# A minibinder against a DUF6285 protein from Glaciimonas

The target was a DUF6285 domain-containing protein from Glaciimonas, possibly just one domain of it. The site lay mostly on helices and mixed hydrophobic side chains with polar and charged ones.

Target sequence: MHKQVDGKELLKTAREALLQHLLPALPETLRYEARMIANAMLIASRELTLAAQTEQLELATLRQLLGDTSAVDNTGLVSEEIIKLRRSLSIAIRDGEFDAAGAQQKALFAALTEITRRQLAISNPRAIPSV

Starting binder, 84 residues: DEPRAVFERQLRSVAAAAYGPDRPEEAEAEAERIIRETPDPASLLRAIVEVIERDFGEDGLEEFLAVIELNSPGARLLRLRRRR

Computed backbone of the complex, before any changes:
Amino acid sequence: MHKQVDGKELLKTAREALLQHLLPALPETLRYEARMIANAMLIASRELTLAAQTEQLELATLRQLLGDTSAVDNTGLVSEEIIKLRRSLSIAIRDGEFDAAGAQQKALFAALTEITRRQLAISNPRAIPSV
Amino acid sequence: DEPRAVFERQLRSVAAAAYGPDRPEEAEAEAERIIRETPDPASLLRAIVEVIERDFGEDGLEEFLAVIELNSPGARLLRLRRRR
């Protein structure tokens, strides 16, 4: 029998124990925080499974929307590059660069929808629209 | 799916974050007003960015999609407490 304990499975097991055994024994005043902790464990478990792929897809999507084919190097963290590109995209939207109906606007709407769906798969999968 | 529906959900999340848990009726009233005033998806999206910049500054612009995720009860509380 080979059972490798990993962070995802540890978080799921801890969450089950919290909800099934500890939560019912807690005073009412602490139950909200216990549910918050359990939900945080679930989100962290999904991040261990999904985050790297989600970040790479978001990075590629943002670069394509902004036309960034420059040799923005791989010397920094992917998460820092995403933050920079999100700021640039927000400013471009504010400045009306995506206001004209057409292929660029359609690409923007599709990209934002897809980025939102992937982030919801981590934080709240029940909120993902079907279809 | 429909971009408009996604952006309306995004706006409600942003308004809820801007007003905080003690002012849920004001947050909803703001979101409903903006939805009425922005009938197309592009104008709604621009309004969302404007609310983020107004209430969270330029630092909020870099958190654009993260603010949208505040809809999850647990993630919402943890993210807000870490930032505030």

At the outset, the binder's helices 1 and 3 rested on the target's Phe109 and Leu112, while helices 3 and 4 formed salt bridges with the target's Arg87, Arg94 and Asp99. Every structure and outcome here came from computational prediction, and none from a measurement. Each design was made from the current lead and compared with it, and its edits were kept only if it became the new lead.

## The rim and the Phe109 patch

A75L, in the binder's helix 6, was predicted to be tolerated, with no real gain. Alanine had made no stable contact, and leucine reached the target's Ile43, but this hydrophobic touch at the rim apparently added little.

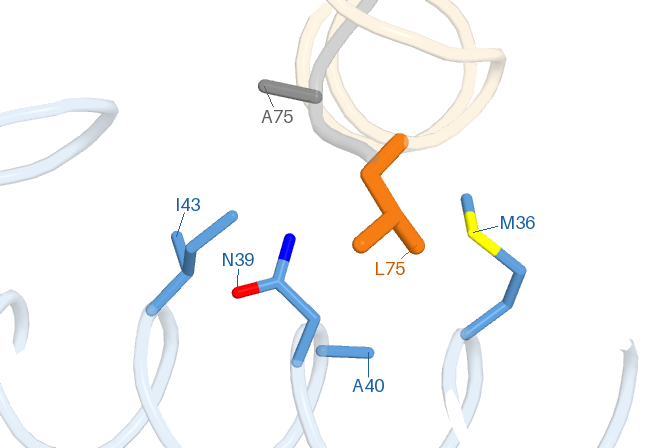
A75L near the target's Met36, Asn39, Ala40 and Ile43, with the old side chain gray, the new one orange and target residues blue. Throughout, dashed lines are the polar contacts of just the one model drawn; some don't hold up in repeat predictions, and the text doesn't count them.

With A42I, in helix 3, the binder was about as likely to bind, by the model. Alanine had only grazed the target's Gln105 and Phe109, whereas isoleucine packed against Phe98, Asp99 and Phe109. The binder's Leu61 lost its backbone hydrogen bond to the target's Ser90, which may have offset the extra packing.

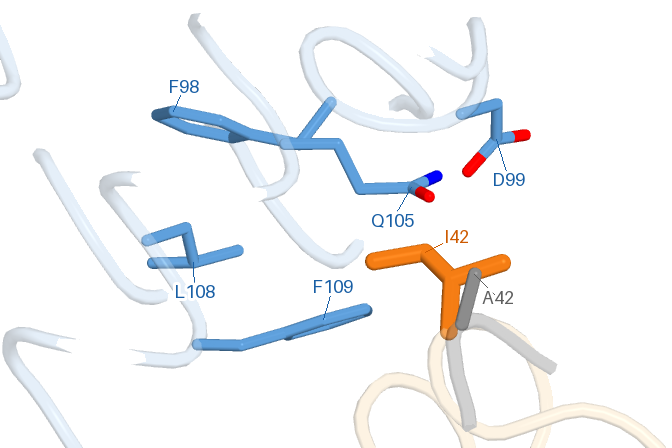
A42I beside the target's Phe98, Asp99, Gln105, Leu108 and Phe109.

A42V+F64R was predicted to be severely damaging. The binder's Ala42 and its loop residue Phe64 had made only light contacts, the latter with the target's Ser90 and Leu112. The variant could not be placed reliably, so there were no new contacts to read. A charge near Leu112 was a plausible cause, though the two edits could not be separated.

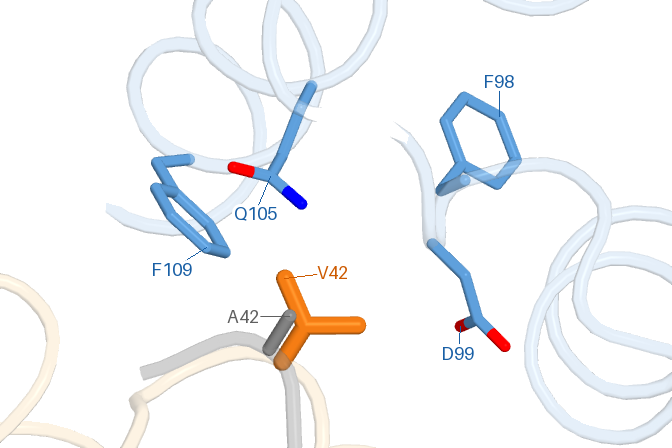
A42V with the target's Phe98, Asp99, Gln105 and Phe109.

## The amino terminus and helix 1

V6R was expected to hurt binding. Valine in helix 1 had sat against the target's Thr116, and with arginine the model found no convincing arrangement of the complex. A long, charged side chain probably fitted poorly where a compact hydrophobic one had been.

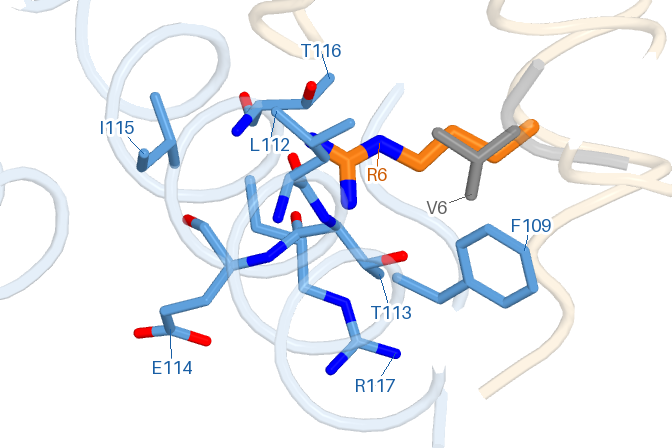
V6R, laid onto the earlier design's pose, near the target's Leu112, Thr113, Thr116 and Arg117.

D1S was predicted to bind better and became the current lead. Aspartate had touched the target's Val131, while serine had no lasting partner. The gains lay elsewhere: the binder's Glu2 packed on the target's Thr113, its Pro73 met the target's Met36, and its Glu58 made a backbone hydrogen bond to the target's Arg87. This suggested a small resettling of the binder, though the contacts did not show why.

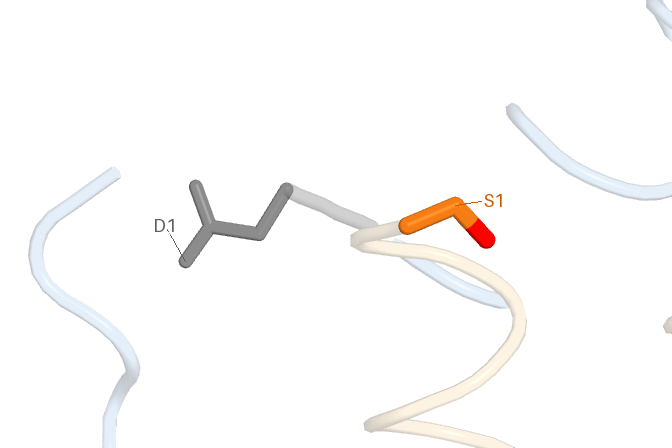
D1S, with the old binder laid onto the new pose and no target residue close enough to draw.

The model expected R9I to help, and it was carried forward. Arginine in helix 1 had brushed the target's Leu120 and Ala127; isoleucine packed on Leu120 and Pro129, a nonpolar pair that presumably suited it better than a charge. The binder's Ala42 and Phe64 also settled against the target's Phe109 and Leu89, respectively. Its Glu58 gained a salt bridge to the target's Arg94, while its Glu62 lost one to Arg87.

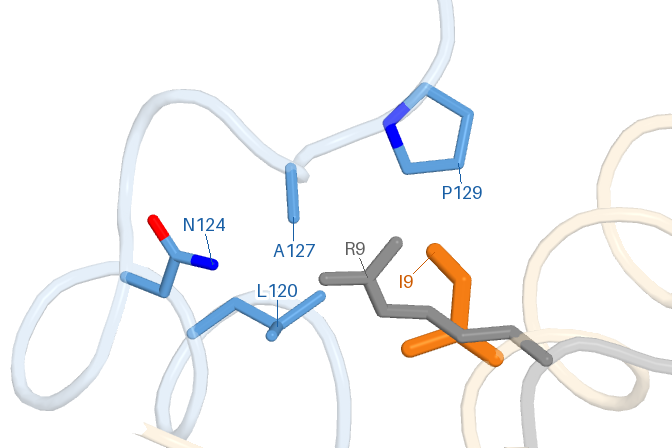
R9I among the target's Leu120, Asn124, Ala127 and Pro129.

## The central loop and its charged border

L65R made the binder far less likely to bind, by the model. Leucine, in the loop after helix 4, had packed on the target's Arg86, Leu112 and Ile115, with a backbone hydrogen bond to Gln119. Arginine gave these up and brought its positive charge close to Arg86, so lost packing and repulsion probably acted together. The binder's Ala42 and Leu45 also came off the target's Phe109.

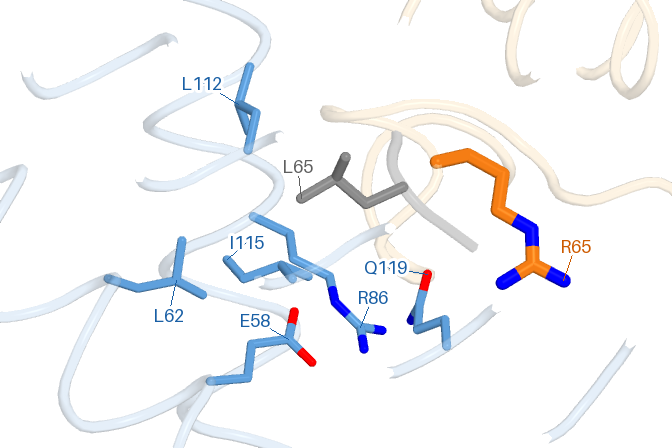
L65R facing the target's Arg86, Leu112, Ile115 and Gln119.

R46K, in helix 3, was predicted to be harmless but no improvement. Lysine preserved arginine's salt bridge to the target's Asp99 and added packing on Ile93 and Asp99. Either positive side chain seemed to serve.

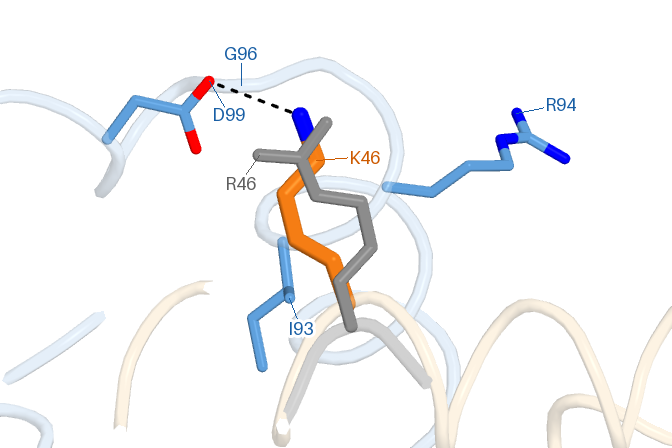
R46K beside the target's Ile93, Arg94 and Asp99.

For E62Y, in helix 4, the prediction was worse binding. Glutamate had packed on the target's Ile83, and tyrosine lay against Arg87 instead. The binder's Glu58 lost its backbone hydrogen bond to that arginine, and its Phe64 left the target's Leu89. The ring may have displaced its neighbours, and it also removed a negative charge from an arginine-rich surface.

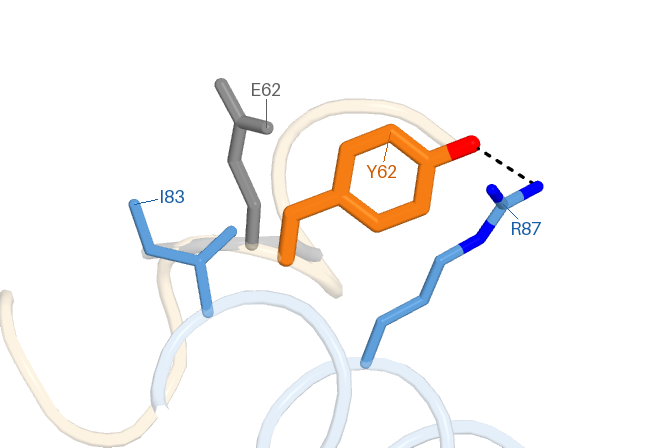
E62Y next to the target's Ile83 and Arg87.

## The outer helices

E69H was expected neither to help nor to hurt. Glutamate in helix 5 had no consistent partner, and histidine packed on the target's Gln119. The binder's Glu58 added a salt bridge to the target's Arg87 and its Phe64 a backbone hydrogen bond to Arg86, yet the design did not displace the current lead.

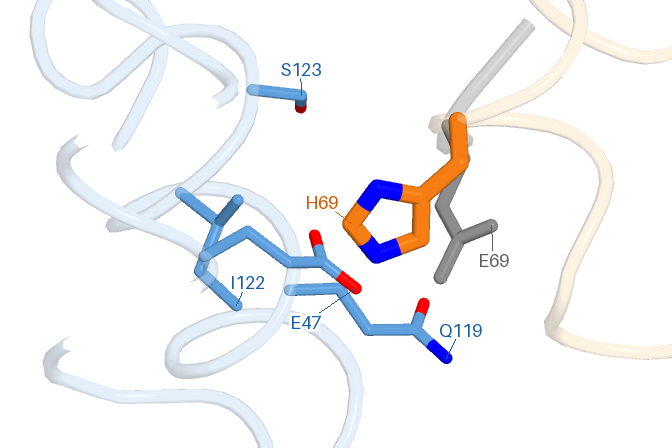
E69H near the target's Glu47, Gln119, Ile122 and Ser123.

G74Y, in helix 6, left predicted binding about where it was. Glycine had skimmed the target's Met36, Asn39 and Ala40, and tyrosine merely skimmed Ala40 and Ile43. The large ring seemingly found no pocket to fill.

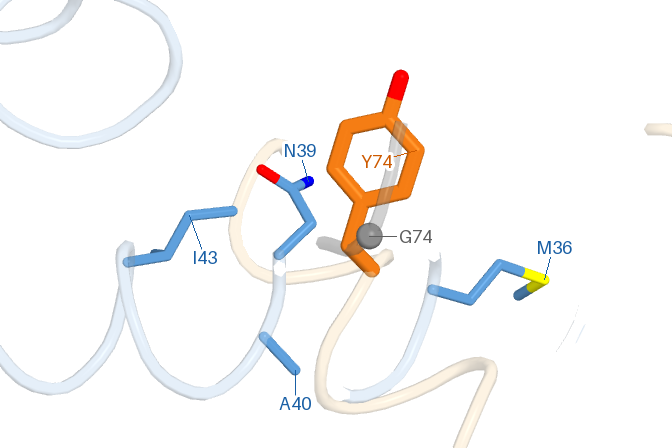
G74Y alongside the target's Met36, Asn39, Ala40 and Ile43.

L77I, on the same helix, was predicted to be tolerated, without benefit. Both isomers packed on the target's Met36, which suggested that this contact was indifferent to where the side chain branched.

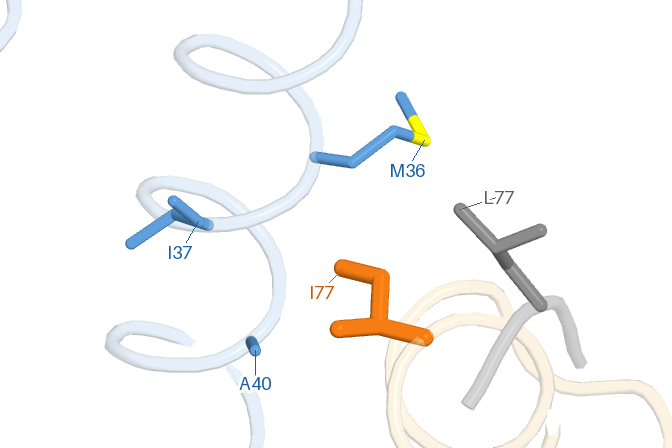
L77I with the target's Met36, Ile37 and Ala40.

## The hydrophobic middle of the interface

A42S+F64K was predicted to be harmful. Serine traded alanine's packing on the target's Phe109 for a hydrogen bond to Asp99. Phe64 had by now been resting on the target's Leu89, Ser90 and Ile93, and lysine held none of them. The binder's Gln10 also lost its hydrogen bond to the target's Thr116. Both edits put polar groups on largely hydrophobic surface, so either could have been responsible.

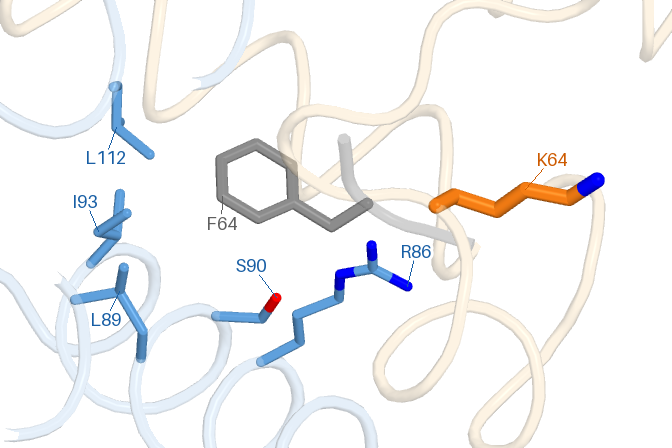
F64K near the target's Arg86, Leu89, Ser90, Ile93 and Leu112.

The model expected F7L+E58P to hurt. Phenylalanine in helix 1 had spanned the target's Phe109 and Leu112, but leucine reached only Phe109. In helix 4, glutamate had made a backbone hydrogen bond to the target's Arg87 and a salt bridge to Arg94; proline made only a backbone hydrogen bond to Arg94. Thinner packing or the missing charge could each explain the result.

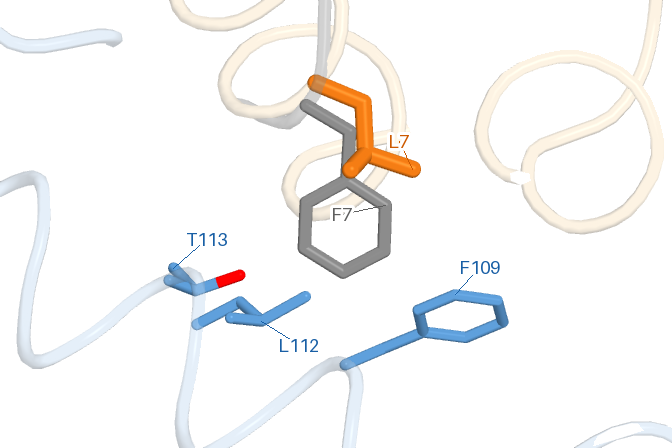
F7L against the target's Phe109, Leu112 and Thr113.

A42M+V67L was predicted to be advantageous and became the current lead. Where alanine had touched only the target's Phe109, methionine packed on Phe98, Gln105, Leu108 and Phe109. Its flexible, unbranched chain may have reached into this patch in a way isoleucine had not. Neither valine nor leucine at position 67 in helix 5 held onto the target, but the neighbouring Ile68 gained packing on the target's Gln119, so methionine could not be given sole credit.

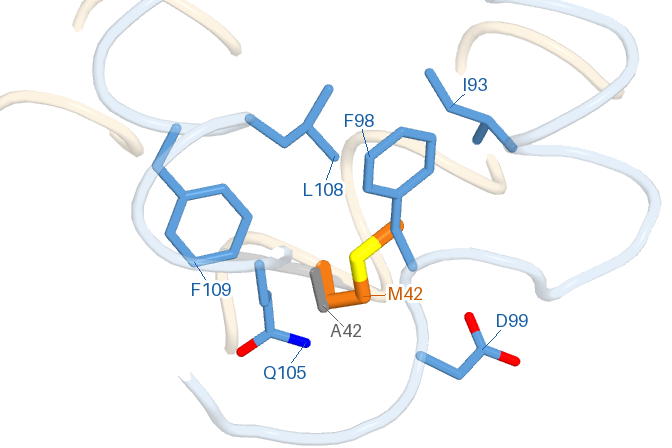
A42M among the target's Phe98, Gln105, Leu108 and Phe109.

With L65A, the binder was predicted to bind worse. Alanine kept the backbone hydrogen bond to the target's Gln119 but lost leucine's packing on Arg86, Leu112 and Ile115. The binder's Glu62 regained its salt bridge to the target's Arg87, while its Glu58 lost the one to Arg94. Together with L65R, this implied that hydrophobic bulk mattered here, beyond simply avoiding a positive charge.

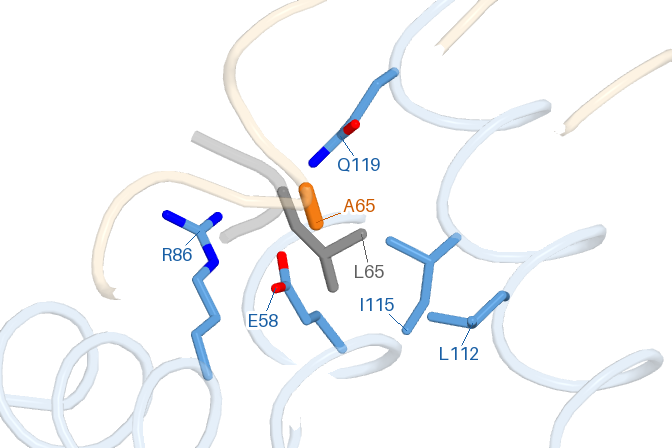
L65A facing the target's Arg86, Leu112, Ile115 and Gln119.

L61M+F64W was less likely to bind, by the model. Methionine in helix 4 retained leucine's packing and backbone hydrogen bond at the target's Ser90 and added Ile91. Tryptophan hydrogen-bonded to Ser90 and kept Leu112, but lost phenylalanine's packing on Leu89, Ser90 and Ile93. The binder's Gln10 also lost its hydrogen bond to the target's Gln119. The larger ring may have fitted poorly, although neither edit was tried alone.

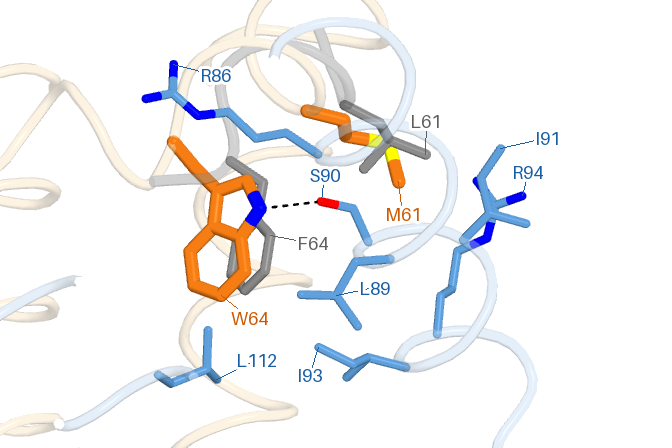
F64W and L61M near the target's Leu89, Ser90, Ile91, Ile93 and Leu112.

## What the target asked of a binder

The best design carried D1S+R9I+A42M+V67L. It was predicted to bind far better than the starting binder, and its interface was modelled with confidence.

Final sequence: SEPRAVFEIQLRSVAAAAYGPDRPEEAEAEAERIIRETPDPMSLLRAIVEVIERDFGEDGLEEFLALIELNSPGARLLRLRRRR

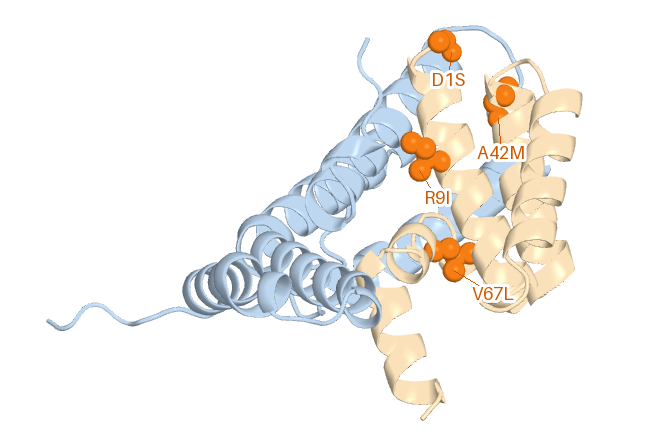
The final complex, with the target pale blue, the binder pale orange and side chains that differ from the start as orange spheres.

The predictions favored a broad hydrophobic middle. The binder's Phe7, Met42 and Leu45 gathered around the target's Phe109, while its Phe64 and Leu65 covered the target's Leu89, Ile93, Leu112 and Ile115. Along helix 1, they favored compact hydrophobic side chains at positions 6 and 9, facing the target's Thr116, Leu120 and Pro129, and serine over aspartate at position 1. The evidence for positions 6, 9 and 65 was the most direct, since preferences for Phe7, Met42 and Phe64 rested on paired edits.

Around that middle, the favored designs kept complementary polar groups: arginine or lysine at binder position 46 for the target's Asp99, glutamates at 53, 58 and 62 along the face bearing the target's Arg87 and Arg94, and Gln10 for the target's Thr116 and Gln119. The predictions argued against arginine at binder positions 6, 9 and 65, against shrinking Leu65, and against tyrosine at 62. Every design that replaced Phe64 fared worse, whereas edits at the rim, in positions 69, 74, 75 and 77, made little predicted difference.